Designing a minibinder against a TonB family protein

How can a small protein hold on to a site where exposed strand backbone and hydrophobic side chains lie beside arginine and glutamate? This TonB family protein from Brevundimonas sp. poses that problem to a binder of 66 residues. The structures and binding changes described here are all predictions, and none has been measured.

Target sequence: ASRGSGVGPGVGDGPPRIIRGPTVGELRTLHPREAFRRRMGGRATLACRVRLDTTLSDCRLVDETPPGMGFGEAALAAARYFRFRPPTQNGAPIDGREVRVGVEWP

Starting binder: MTITILGRTPRGLSFRSEEGNFYVVIIAPAPDSPDPEILEFDFRAQASLRAARREYRRVRRALARQ

Backbone model:
Amino acid sequence: ASRGSGVGPGVGDGPPRIIRGPTVGELRTLHPREAFRRRMGGRATLACRVRLDTTLSDCRLVDETPPGMGFGEAALAAARYFRFRPPTQNGAPIDGREVRVGVEWP
Amino acid sequence: MTITILGRTPRGLSFRSEEGNFYVVIIAPAPDSPDPEILEFDFRAQASLRAARREYRRVRRALARQ
Repeated sequence: ASRGSGVGPGVGDGPPRIIRGPTVGELRTLHPREAFRRRMGGRATLACRVRLDTTLSDCRLVDETPPGMGFGEAALAAARYFRFRPPTQNGAPIDGREVRVGVEWP
Repeated sequence: MTITILGRTPRGLSFRSEEGNFYVVIIAPAPDSPDPEILEFDFRAQASLRAARREYRRVRRALARQ
């Protein structure tokens, strides 16, 4: 655990930390219909902002593989299942830090 | 049960176990950004704790070969 004393260089700064993401079941409900029919998995990477209430906002698609099979839209729909602890600077949480989130359907 | 092993840049690994929420996450600087403060969380949901532990070991071995 952090010592959190608040008196040294770097004390009070921390990166965003994941709290939860979608379960296998939640991801299954989002599997793109055509890809599911073909028994095709995929992945996508989102760029999102971490909010003080631990949710993600302003998500946009960075990459999807394979292209054109709906995994980008599925990942955007999955974003609501993520919770992150916001990063801190000088001990204070920061709203709006950009993160990348990769999601996959195996 | 919750098992969280949070790694640091460039190849942090973690997984968490609780009621139905098993996963492995790989954390590294985002490859598509020049800003080292932008992290990518490569999230991999798992069906069980056993699956999560297996995936964790697989990823750890793959990273060690780099």

The binder's fourth strand pairs with the backbone of target R100 and G102. Each mutant is made from the working design, the best so far, which is initially the starting binder.

What does R8Y+E40Q do, when binder R8 in the first strand has no stable contact and E40 in the fourth rests against target R100? Predicted affinity hardly moves, and neither mutation is kept. Y8 also finds no partner, while Q40 still meets R100, suggesting that this contact needs no negative charge.

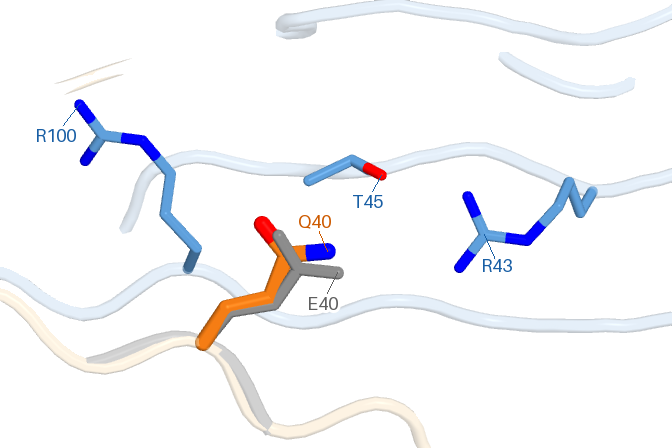
E40Q near target R43, T45 and R100, with the old side chain gray, the new one orange and target residues blue. In every panel, a dashed line is a polar contact in that particular model; some don't hold up in repeat predictions, and the text doesn't count them.

How does E18D+F43Y fare? Binder loop residue E18 grazes target I19, and strand residue F43 lies against target I18, G21, P22 and F82. The mutant is about as likely to bind, by the model, and is set aside. D18 has no lasting contact. Y43 retains the ring's contacts and adds hydrogen bonds to the G21 and P22 backbone, which may only repay the cost of taking its hydroxyl out of water.

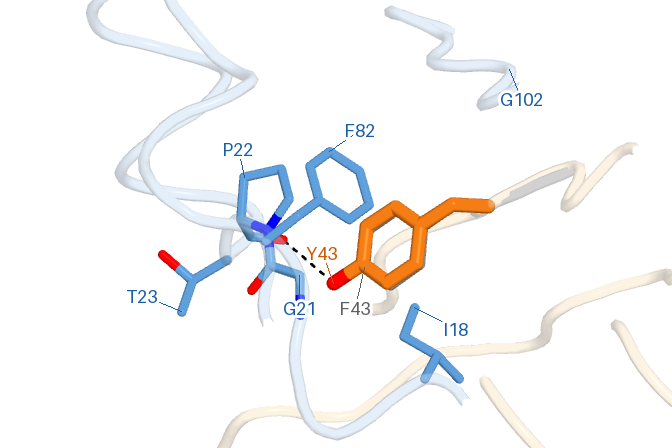
F43Y with target I18, G21, P22, T23, F82 and G102.

What follows from A45G, which removes a fourth-strand methyl group that touches target V24? Predicted affinity decreases sharply, so alanine stays. The mutant cannot be placed reliably on the target, leaving its contacts unknown. Glycine may both sacrifice packing and loosen the strand.

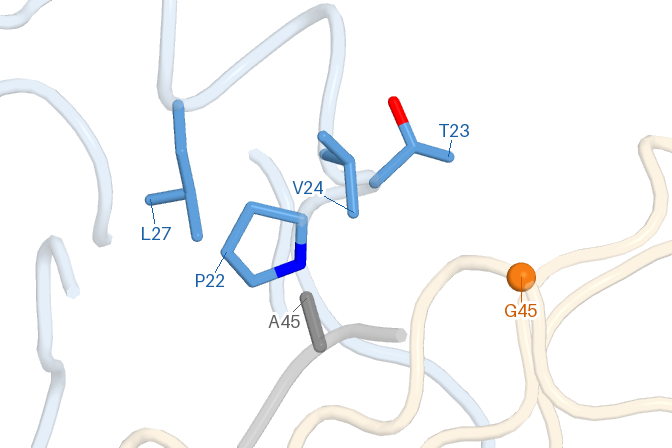
A45G laid onto the earlier design's pose, with target P22, T23, V24 and L27.

What about G12L+E40S, where binder G12 in the second strand has no regular partner and E40 leans on target R100? The pair is predicted to strengthen binding and joins the working design. S40 still meets R100, and L12 makes no stable contact. Elsewhere, binder F15 gains target I18 and I19 and binder N21 gains target T23, while binder Y23 leaves I18, and A30 and I38 leave R100. This repacking may explain the gain, but neither mutation can be credited alone.

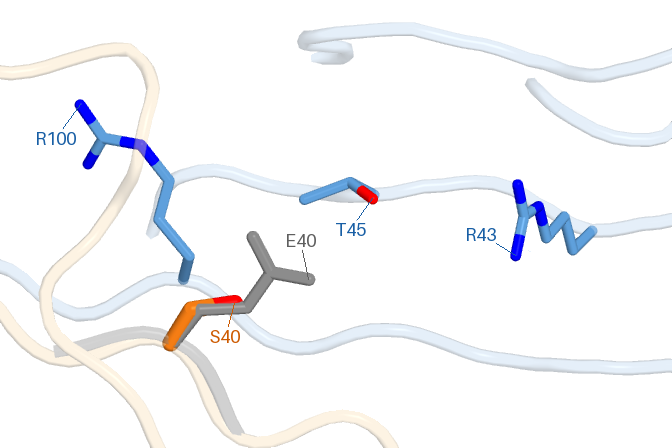
E40S with target R43, T45 and R100.

How does Y23W affect the third strand, where tyrosine touches target G21 and P22 and hydrogen bonds to the G21 backbone? Predicted affinity increases, and the mutation is carried forward. Tryptophan spans target R20 through T23 and hydrogen bonds to the P22 backbone, so its broader ring probably covers this stretch better. The binder's N terminus also engages, with M1 and I3 against target I19 and a backbone hydrogen bond from M1 to target R85.

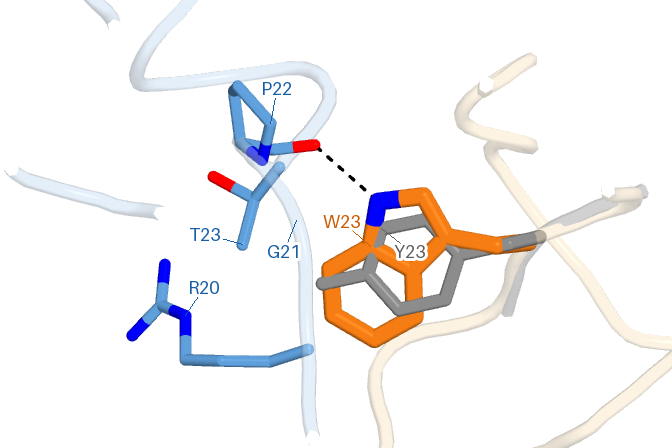
Y23W with target R20, G21, P22 and T23.

What happens with W23Y+S33E, replacing that tryptophan and a binder loop serine that brushes target R100? Predicted binding is about level, and the working design keeps W23 and S33. Tyrosine resumes its earlier contacts, while E33 forms a salt bridge with R100 but sits near the like charge of target E98. The bridge may offset the smaller ring, though the two effects are not separated.

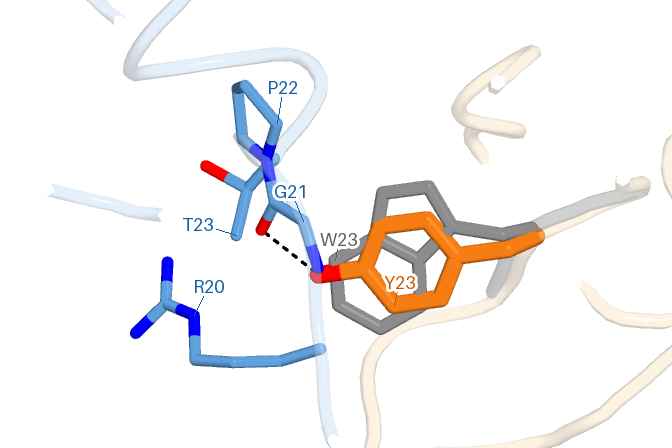
W23Y with target R20, G21, P22 and T23.

Where does F41Q+Q46M lead? Binder strand residue F41 nestles against target I18, F84 and V99, and loop residue Q46 skims target V24. The mutant is far less likely to bind, by the model, and is dropped. Q41 keeps the strand pairing and hydrogen bonds to the target P16 backbone, but loses the hydrophobic contacts. M46 still only skims V24. The binder shifts and its N-terminal contacts disappear. Losing the ring is the likelier cause, although both positions change.

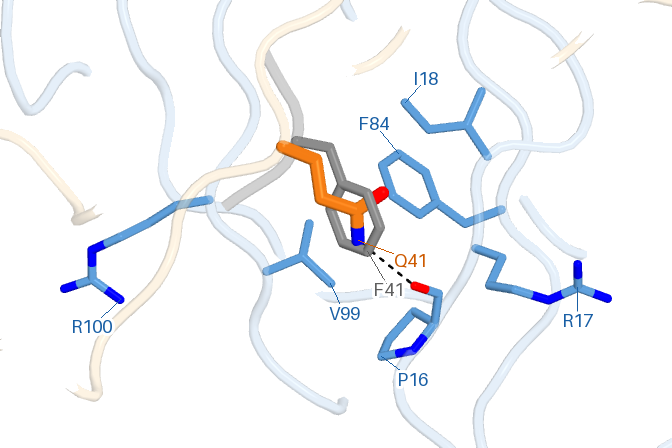
F41Q with target P16, R17, I18, F84, V99 and R100.

What is the effect of I27K, at a third-strand position just within reach of target I18? Predicted affinity is essentially unchanged, and I27 remains. Lysine touches I18 just as lightly, presumably leaving its charge in water.

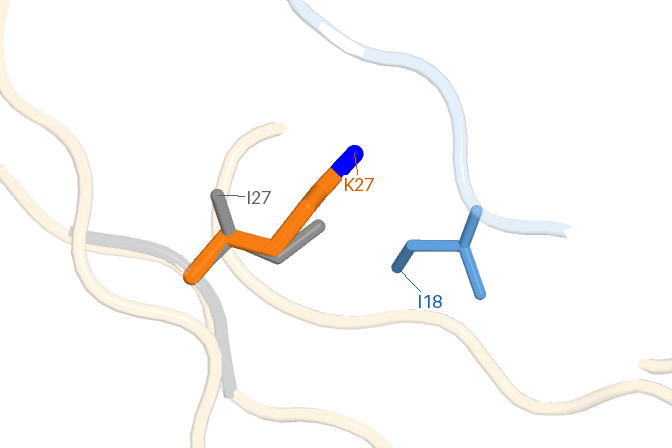
I27K beside target I18.

What does L39E do to a binder residue whose backbone pairs with that of target R100? It is predicted to leave binding much as it is, and is not adopted. Glutamate makes the same hydrogen bond, as befits a contact that uses the main chain.

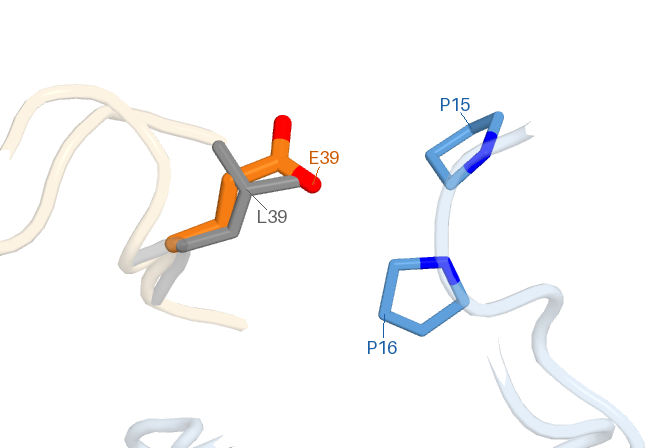
L39E with target P15 and P16.

And I38L, where the binder's loop isoleucine rests on target E98? The model finds binding about equally likely, so the working design stands. Leucine reaches target V99 as well, while binder D32 packs less against target R100, perhaps an even exchange.

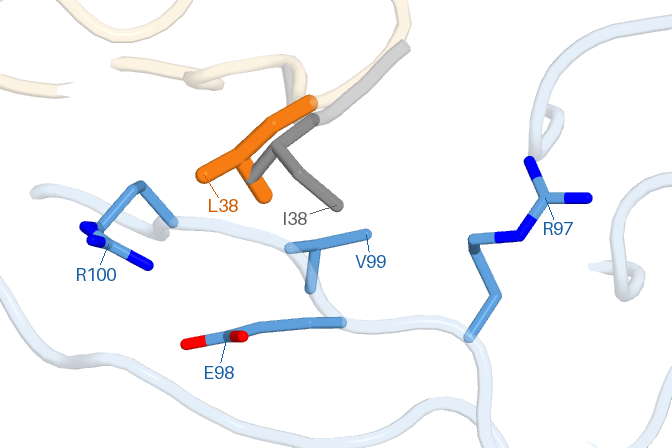
I38L with target R97, E98, V99 and R100.

How does the pairing strand take S40D+D42T, with binder S40 against target R100 and binder D42 near the like charge of target E104? Predicted affinity holds steady, and neither mutation is retained. D40 contacts R100 without a salt bridge, and T42 lies against E104. Removing the apparent repulsion brings no net benefit in this pair.

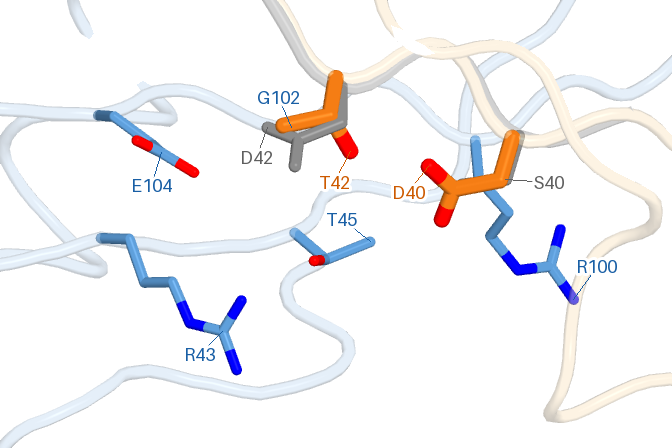
S40D+D42T with target R43, T45, R100, G102 and E104.

What comes of R44L+A47L, when binder strand residue R44 forms a salt bridge with target E104 and loop residue A47 grazes target V24? The pair is predicted to weaken binding greatly and is discarded. L44 still touches E104 but cannot pair with its charge, L47 settles against V24, and the binder's N terminus disengages. The lost salt bridge is a plausible cause, though this mutant does not isolate it.

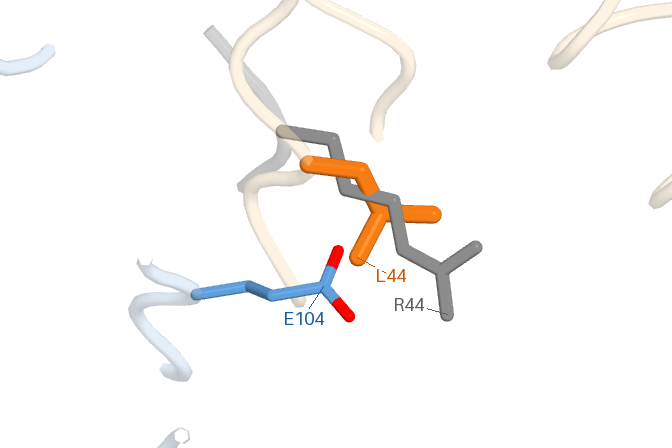
R44L beside target E104.

How does N21F+D42N compare, given that binder N21 in the third strand touches target T23 and binder D42 neighbors target E104? Predicted binding is similar, and the working design is unchanged. F21 keeps the T23 contact, and N42 lightly touches target G102. Again, neutralizing position 42 seems to offer little.

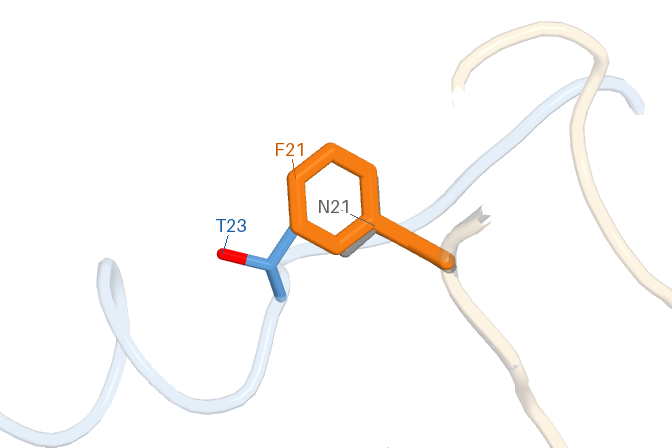
N21F beside target T23.

What does V25E+A45H bring? Binder V25 in the third strand contacts target I18, and binder A45 now sits against target T23 and V24. Predicted affinity decreases steeply, so both stay as they are. E25 scarcely reaches I18, H45 keeps V24 but loses T23, and the binder shifts, giving up its N-terminal contacts. A charge beside hydrophobic I18, crowding by histidine, or both could be responsible.

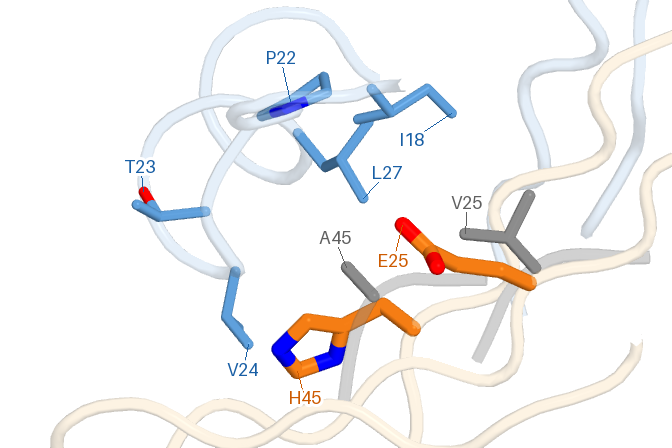
V25E+A45H with target I18, P22, T23, V24 and L27.

What happens under I27V+D32E, with binder I27 brushing target I18 and binder loop residue D32 salt bridged to target R100? By the model, this mutant is much less likely to bind, and it is rejected. Neither new residue holds a stable contact, and the N terminus lets go despite some added packing elsewhere. Since position 27 tolerates lysine, suspicion falls on D32E, whose extra methylene may misplace the charge.

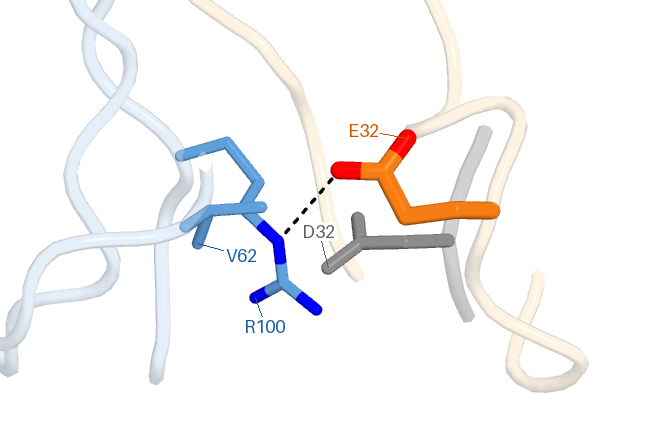
D32E with target V62 and R100.

What about E37S+A47L, at binder loop positions that lightly touch target R97 and V24, respectively? Predicted affinity stays about the same, and the pair is not kept. S37 has no stable partner, while L47 again rests on V24. Tolerance of leucine here points toward R44L as the source of the earlier loss.

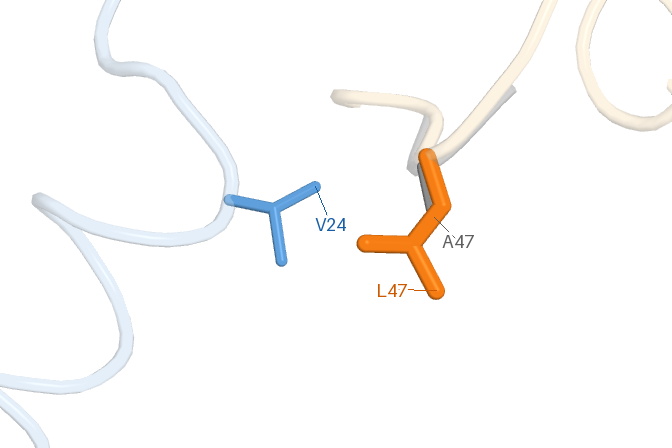
A47L beside target V24.

The best design overall carries G12L+Y23W+E40S. Its interface is modelled with confidence, and it is predicted to be far more likely to bind than the starting binder.

Final binder: MTITILGRTPRLLSFRSEEGNFWVVIIAPAPDSPDPEILSFDFRAQASLRAARREYRRVRRALARQ

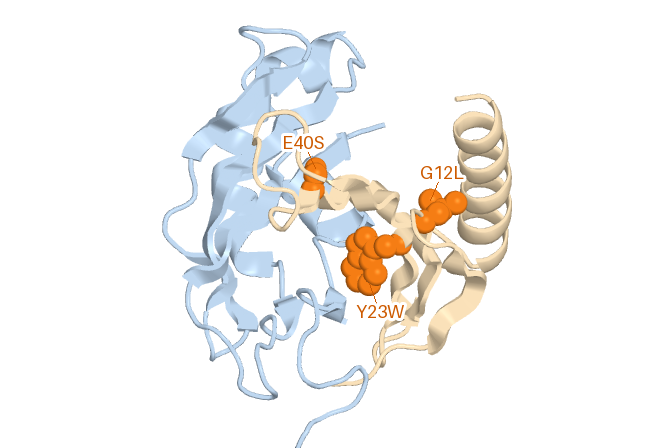
The final complex, with the target pale blue, the binder pale orange and side chains that differ from the start as orange spheres.

What, then, does this target want? The predictions favor a binder strand whose positions 39, 41 and 43 pair with the backbone of target R100 and G102. They favor phenylalanine at 41 and either phenylalanine or tyrosine at 43, joining binder L13, F15 and V25 around target I18. Tryptophan at binder position 23 suits the target stretch from R20 to T23, and alanine at 45 suits target V24. Binder L12 and S40 are favored as a pair, while binder D32 and R44 supply opposite charges for target R100 and E104.

The predictions argue against glycine at 45. Less certainly, because the mutations come in pairs, they also argue against a polar residue at 41, a charge at 25, bulk at 45, a longer acid at 32 and loss of the positive charge at 44. Extra contacts at the edges of the interface bring little predicted gain.